Designing a minibinder against TsaE

The target is the tRNA threonylcarbamoyladenosine biosynthesis protein TsaE from Gammaproteobacteria.

Target sequence: MVAFGEVLGGALLAISQQAVAVVYFQGQLGAGKTTVCRGVLQGCGHSGAVKSPTYTLVEPYELPAATVFHFDLYRLGDPEELEYMGIRDYFETGNICLIEWPDKGRGILQVADLELTISVTPMGRHLSLTACTGQGETVVAGVRSSLAESSIGGITISEEAQC

Starting binder, 91 residues: QSIEYAPERLAVMSDADKAEVERLLELIDEPDADAEFIRRFQALRRRLRRKARRYVRSLSGEEARRLKFYPLKLLIEIYSMFRIKRAEFAQ

Computed backbone of the complex, before any changes:
Amino acid sequence: MVAFGEVLGGALLAISQQAVAVVYFQGQLGAGKTTVCRGVLQGCGHSGAVKSPTYTLVEPYELPAATVFHFDLYRLGDPEELEYMGIRDYFETGNICLIEWPDKGRGILQVADLELTISVTPMGRHLSLTACTGQGETVVAGVRSSLAESSIGGITISEEAQC
Amino acid sequence: QSIEYAPERLAVMSDADKAEVERLLELIDEPDADAEFIRRFQALRRRLRRKARRYVRSLSGEEARRLKFYPLKLLIEIYSMFRIKRAEFAQ
């Protein structure tokens, strides 16, 4: 999970130099969404603890090459609260946005470039990657290339053509 | 709870803007002040965004990248404190 997240982080960092990169994380509670987000942050150069910002909704990580915003919308009540926070400001200026529980903010959130769905299996985890934009396709291609050069145990990965 | 003002991110904040931050912190502790907090927070956020964009247009190169002069991290901290306090009030 963390090793996959590190690969994903490198690919996201590459595209973030020119635009915002937005990833939706889908999966049941405890599926590993935050563990992948920790891997992404490590791949972007973060060292230290990462926990989901369930009560505060967002945690910023100002890193040398990018700013990463980690969202957890599980406790989002009224979706209009995202407007109060100025959520659109997060989707500018080459940031990386990692969004757990994105369905809570549908209609207000920016469309994702990539949607990651995590399923628990008897053998470990299954990760379904869906590219939603041309940037998302670039990220998936970068992940595929990096994984061809390494192996990650206990994880199966499938790709979907579109959101 | 203390708020740190990074100098480069506060380049666009006037003394009046800093006073508004202090007003927002006071409103966080008032249980019946949600609407007033939200109204003032949105106004401050929009004003600082405009000031930051104007300031960035006067710069070039590395300084103009990534909206470093928009104090988004400060605004996130203020709103986070509001949410934590409201969760405490609901208990």
């Amino acid at each position: 999970m963390v090793a996959f997240g590190e690969v994903l982080g490198g690919a996201l960092l590459a595209i973030s130099q020119q635009a915002v990169a937005v990833v939706y994380f889908q999966g049941q509670l405890g599926a590993g969404k935050t563990t992948v987000c920790r891997g992404v942050l490590q791949g972007c150069g973060h060292s230290g603890a990462v926990k989901s910002p369930t009560y505060t909704l967002v945690e910023p990580y100002e890193l040398p090459a990018a700013t990463v915003f980690h969202f957890d919308l599980y406790r989002l009540g009224d979706p209009e609260e995202l407007e109060y926070m100025g959520i659109r400001d997060y989707f500018e200026t080459g940031n990386i946005c990692l969004i757990e529980w994105p369905d809570k903010g549908r209609g207000i959130l920016q469309v994702a470039d990539l949607e990651l769905t995590i399923s628990v299996t008897p053998m470990g985890r299954h990760l379904s990657l869906t590219a939603c934009t041309g940037q998302g396709e670039t990220v998936v291609a970068g992940v595929r290339s990096s994984l061809a050069e390494s192996s990650i145990g206990g994880i199966t990965i499938s790709e979907e053509a579109q959101c | 709870q203390s708020i740190e003002y990074a100098p480069e991110r506060l380049a666009v904040m006037s003394d009046a803007d800093k006073a508004e931050v202090e007003r927002l912190l006071e409103l966080i502790d008032e249980p019946d002040a949600d609407a007033e907090f939200i109204r003032r927070f949105q106004a401050l956020r929009r004003r600082l965004r405009r000031k930051a964009r104007r300031y960035v247009r006067s710069l070039s190169g590395e300084e103009a990248r990534r909206l470093k002069f928009y104090p988004l991290k400060l605004l996130i901290e203020i709103y986070s404190m509001f949410r934590i306090k409201r969760a405490e009030f609901a208990q």

All structures and effects on binding described here come from computation, and none from measurement.

The first design puts threonine in place of Ile38, glutamate in place of Arg49 and alanine in place of Arg66, and it scores far below its parent, the starting binder. In the parent, Ile38 rests against target Tyr84, Arg49 forms salt bridges with target Asp89 and Glu92, and Arg66 only grazes the surface. The variant cannot be placed reliably on the target. Glutamate probably repels the acidic residues that arginine attracted, although the other changes may share the blame.

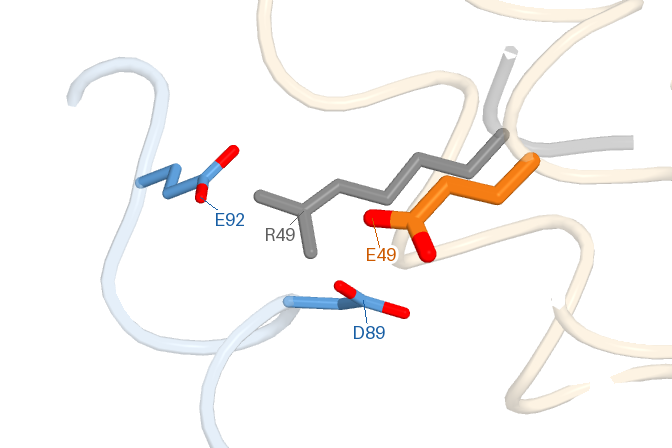
Glutamate (orange) in place of Arg49 (gray), overlaid on the parent's pose, with target Asp89 and Glu92 (blue). In every panel, a dashed line is a polar contact in that particular model; the discussion ignores those that don't recur across predictions.

With tyrosine in place of Arg9, methionine in place of Arg53 and histidine in place of Arg83, the modelled interaction gets weaker. Each arginine gives up a salt bridge, to target Glu62, Glu92 and Glu81 respectively. His83 keeps a hydrogen bond to the backbone of target Tyr55 but loses the one to the backbone of target Arg75. Removing so much positive charge opposite an acidic surface is a plausible cause.

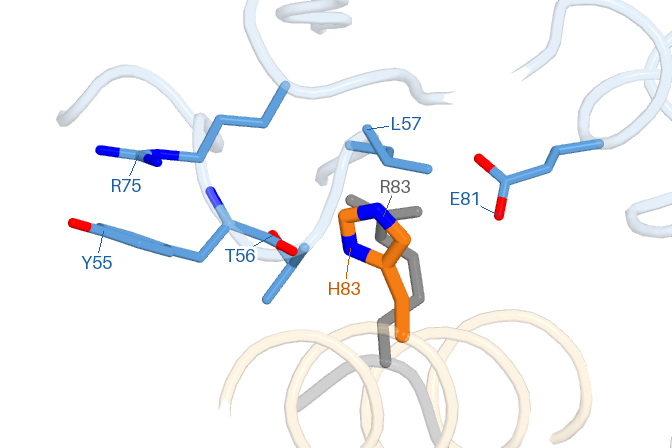
Histidine in place of Arg83, with target Tyr55, Thr56, Leu57, Arg75 and Glu81.

Lysine in place of Arg47 is predicted to be harmless, scoring about level with the parent. Neither side chain makes a lasting contact with the target, and the charge is conserved. The change is not kept.

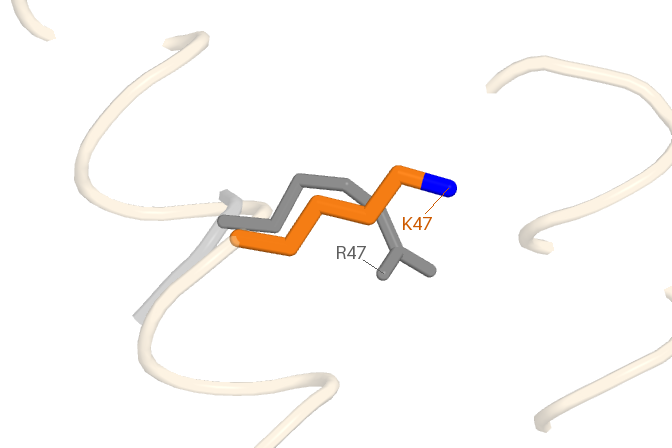
Lysine in place of Arg47, with no target residue close enough to draw.

Histidine in place of Arg49, glycine in place of Arg66 and alanine in place of Ile76 make the modelled interaction much weaker. No dependable pose emerges. In the parent, Ile76 extends from the binder's fourth helix into a hydrophobic patch formed by target Val58, Pro60, Phe69 and Tyr90. Alanine would leave much of this patch uncovered, and glycine may loosen the same helix, but their effects cannot be separated from that of His49.

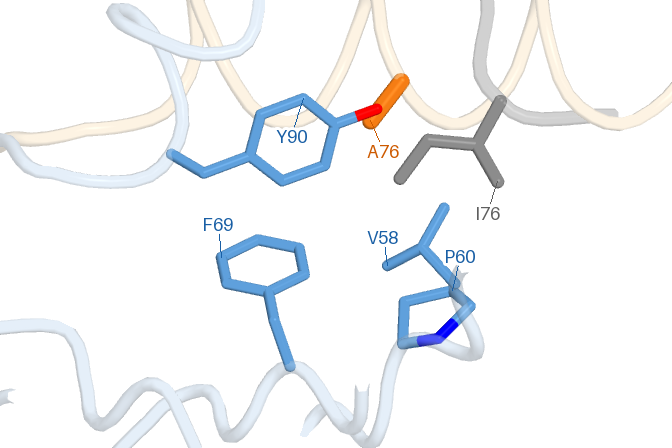
Alanine in place of Ile76, overlaid on the parent's pose, with target Val58, Pro60, Phe69 and Tyr90.

A design with tryptophan in place of Ile38, valine in place of Arg45 and glutamine in place of Arg83 scores below the parent. Trp38 still touches target Tyr84 and also reaches target Glu81. Val45, however, loses the salt bridge to target Asp89 and a hydrogen bond to the backbone of target Glu83, while Gln83 loses the salt bridge to target Glu81. The binder shifts, perhaps because those charged pairs help to position it.

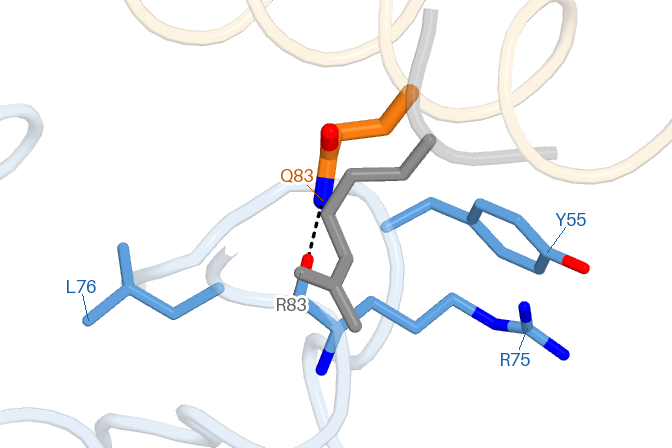
Glutamine in place of Arg83, with the parent overlaid on the new pose beside target Tyr55, Arg75 and Leu76.

Glutamine in place of Arg45, lysine in place of Arg49 and tyrosine in place of Leu72 are together predicted to be very harmful. The model finds no convincing arrangement for the complex. In the parent, Leu72 nestles against target Phe69, Asp89 and Tyr90, where a larger tyrosine may not fit. Both replaced arginines also pair with target Asp89, so all three changes affect one neighbourhood.

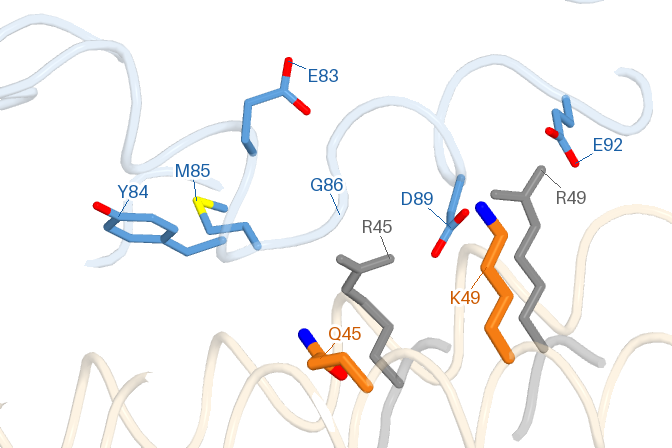
Glutamine in place of Arg45 and lysine in place of Arg49, overlaid on the parent's pose, with target Glu83 to Gly86, Asp89 and Glu92.

With valine in place of Leu67, the modelled interaction gets stronger. Leu67, in the fourth helix, only brushes target Glu92, and valine has no steady contact, so the benefit is probably indirect. Elsewhere, binder Phe41 meets target Tyr84, binder Arg65 hydrogen bonds to the backbone of target Pro64, and binder Arg66 pairs with target Glu62, while binder Tyr70 leaves target Asp89. The smaller side chain may let the helices settle differently. This design becomes the parent.

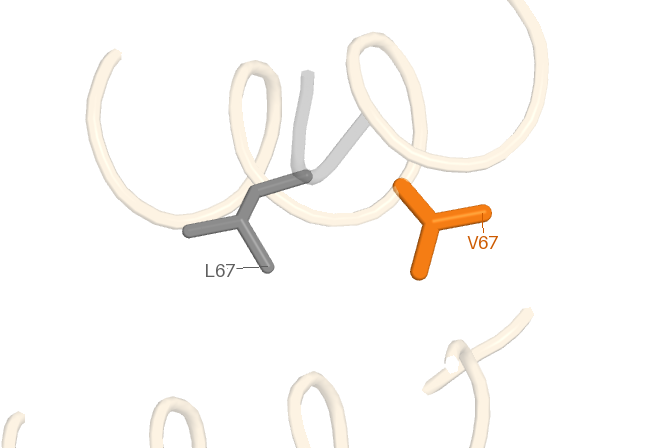
Valine in place of Leu67, with the old binder overlaid on the new pose and no target residue near enough to show.

Leucine in place of Arg83 scores far below the new parent. Arginine hydrogen bonds to the backbones of target Tyr55 and Arg75 and forms a salt bridge with target Glu81, whereas leucine merely lies against target Thr56 and Leu57. This single change isolates the position and suggests that hydrophobic contact cannot replace a long, charged hydrogen bond donor here.

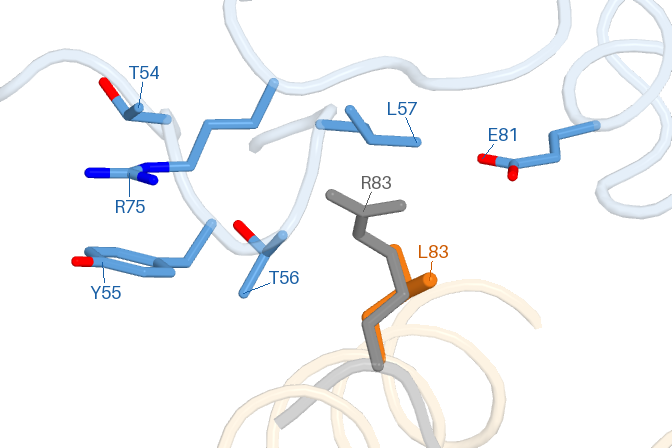
Leucine in place of Arg83, with target Thr54 to Leu57, Arg75 and Glu81.

Glutamine in place of Arg45, now on its own, makes the modelled interaction much weaker. In this parent, Arg45 reaches from the third helix across target Met85 and Gly86, hydrogen bonds to the backbone of target Tyr84 and pairs with target Asp89. Glutamine offers only a hydrogen bond to the backbone of target Met85. The binder moves, and its Arg49 loses the salt bridge to target Glu92. With these neighbours, Arg45 appears to hold the pose.

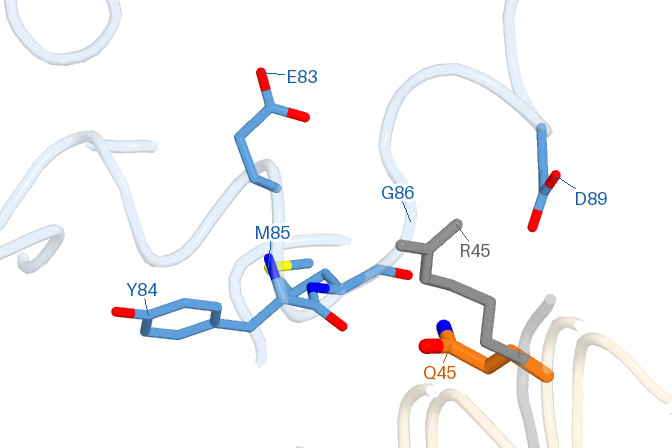
Glutamine in place of Arg45, with target Glu83 to Gly86 and Asp89.

Valine in place of Gln42, glutamine in place of Arg45 and serine in place of Arg49 are together predicted to be helpful. Val42 keeps the contact with target Tyr84, Gln45 lies on target Met85 and Gly86, and Ser49 hydrogen bonds to target Asp89. Binder Arg53 gains a salt bridge to that same aspartate, while binder Lys73 and Tyr79 reach target Pro60 and Tyr84 respectively.

The glutamine that is predicted to be very harmful alone is thus accommodated when its neighbours change too. Perhaps the small serine gives Arg53 room to take over the pairing with the aspartate, while valine suits the aromatic ring of target Tyr84. Neither is tested alone, so the credit belongs to the combination. All three changes join Val67 in the new parent.

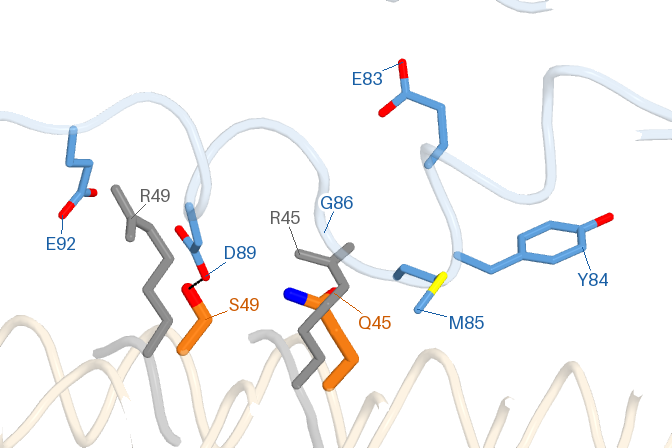
Glutamine in place of Arg45 and serine in place of Arg49, with target Glu83 to Gly86, Asp89 and Glu92.

Glutamine in place of Arg65 leaves the modelled interaction about the same. Arginine rests on target Ala66 and Gly94, while glutamine only skims target Thr67 and Gly94. That packing seems to contribute little, and the parent is retained.

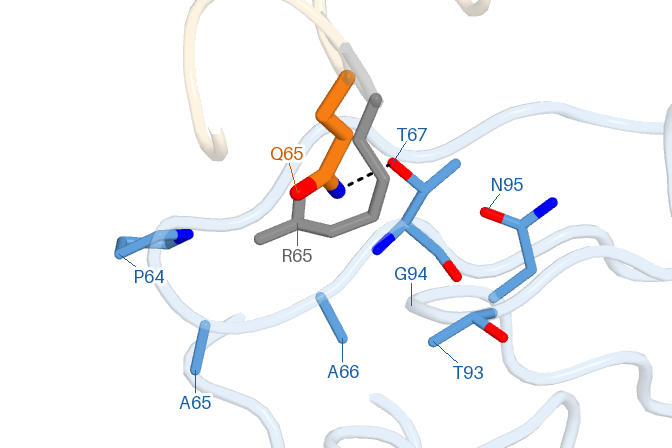
Glutamine in place of Arg65, with target Pro64 to Thr67 and Thr93 to Asn95.

The design with asparagine in place of Lys68, methionine in place of Lys73 and valine in place of Arg83 scores far below the parent. Its placement is too uncertain to read contacts from. In the parent, Lys68 forms a salt bridge with target Glu92, and Lys73 leans on target Pro60. Valine cannot make the polar bonds of Arg83, which may be explanation enough given the leucine result, though losing the lysines could add to the cost.

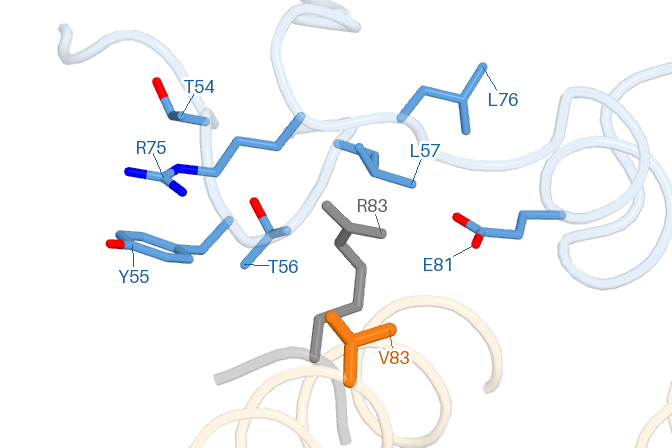
Valine in place of Arg83, with target Thr54 to Leu57, Arg75, Leu76 and Glu81.

With tyrosine in place of Phe41, leucine in place of Tyr70 and phenylalanine in place of Ile76, the modelled interaction gets much weaker. Tyr41 stays against target Tyr84, but Leu70 loses the hydrogen bond and packing that tyrosine now makes with target Glu62. Phe76 keeps target Val58 and Pro60 while trading target Phe69, Met85 and Tyr90 for the more polar Thr56 and Glu59. The ring may be too bulky for the hydrophobic patch, although its share of the loss is unknown.

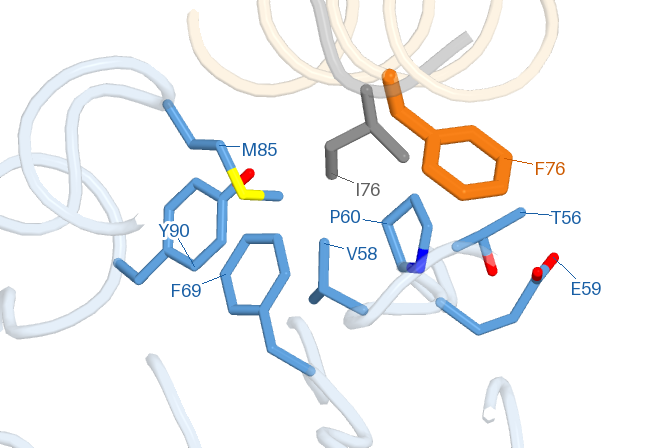
Phenylalanine in place of Ile76, with target Thr56, Val58, Glu59, Pro60, Phe69, Met85 and Tyr90.

Histidine in place of binder Phe69, histidine in place of Tyr70 and valine in place of Tyr79 are predicted to be very harmful. No trustworthy pose results. The parent's Phe69 covers target Pro60, Tyr61, Glu62, Thr67 and Phe69, and its Tyr79 hydrogen bonds to target Glu81 while touching target Tyr84 and Met85. Smaller side chains probably sacrifice much of this packing along the fourth helix, and the bond from binder Tyr70 to target Glu62 may go too.

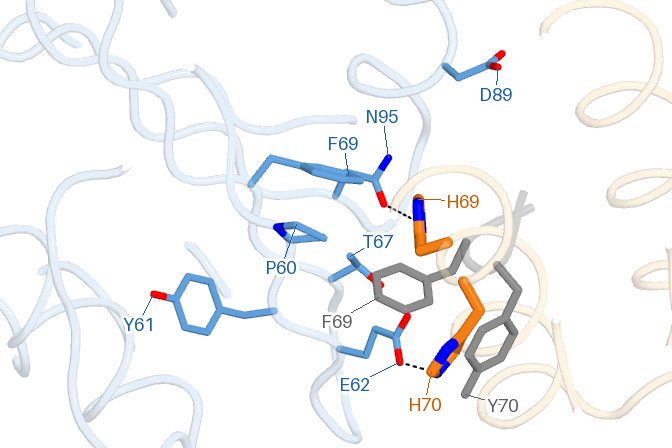
Histidines in place of binder Phe69 and Tyr70, with target Pro60 to Glu62, Thr67, Phe69, Asp89 and Asn95.

Valine in place of Ile3 scores about level with the parent. The position lies in a binder loop, where neither residue steadily touches the target, and the change is not carried forward.

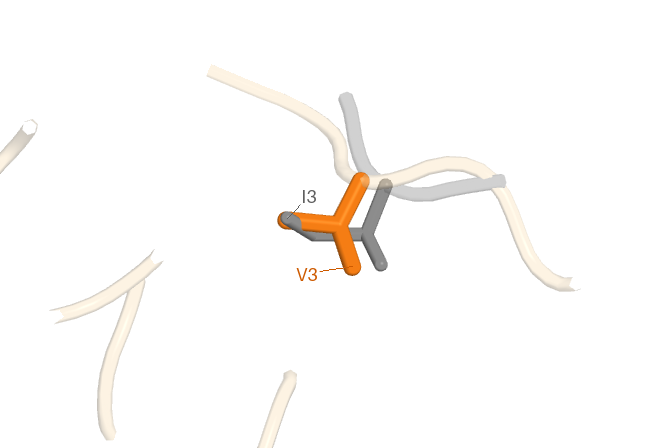
Valine in place of Ile3, with no target residue within drawing range.

Valine in place of Ile38 is predicted to be harmless, with no clear gain. The shorter side chain still meets target Tyr84, which apparently suffices, even though binder Lys73 loses touch with target Pro60. The parent keeps its isoleucine.

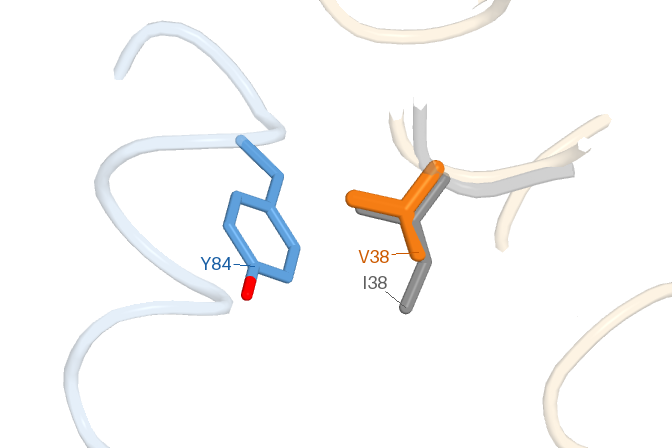
Valine in place of Ile38, with target Tyr84.

The best design overall carries valine in place of Gln42, glutamine in place of Arg45, serine in place of Arg49 and valine in place of Leu67. It scores far above the starting binder, and its interface is predicted with confidence.

Final binder: QSIEYAPERLAVMSDADKAEVERLLELIDEPDADAEFIRRFVALQRRLSRKARRYVRSLSGEEARRVKFYPLKLLIEIYSMFRIKRAEFAQ

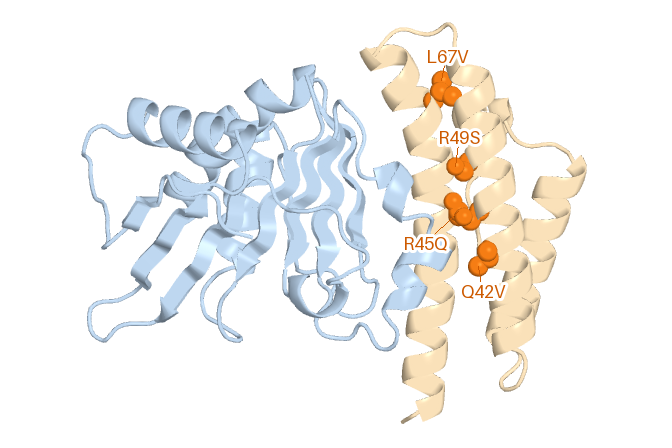
The whole final complex, with the target pale blue, the binder pale orange and the side chains that differ from the start as orange spheres.

Against TsaE, the predictions favor a fourth helix with a closely fitting hydrophobic face. Binder Phe69, Leu72 and Ile76 cover the patch around target Val58, Pro60, Phe69 and Tyr90, while binder Tyr70 and Tyr79 add hydrogen bonds to target Glu62 and Glu81. Designs that shrink or enlarge Ile76, enlarge Leu72 or replace these aromatics score poorly, though always with several changes at once. The evidence is firmest for binder Arg83, which engages the target backbone and target Glu81: every design that replaces it scores lower. Valine is favored over leucine at binder position 67, apparently for an indirect reason.

On the third helix, the predictions favor nonpolar side chains at positions 38, 41 and 42 around target Tyr84, together with polar partners for target Asp89. Binder Arg45 and Arg49 can supply those partners, but the higher-scoring arrangement uses Ser49 and Arg53 alongside Val42 and Gln45. An acidic residue at position 49 is probably best avoided, as is replacing Arg45 with glutamine while leaving its neighbours unchanged.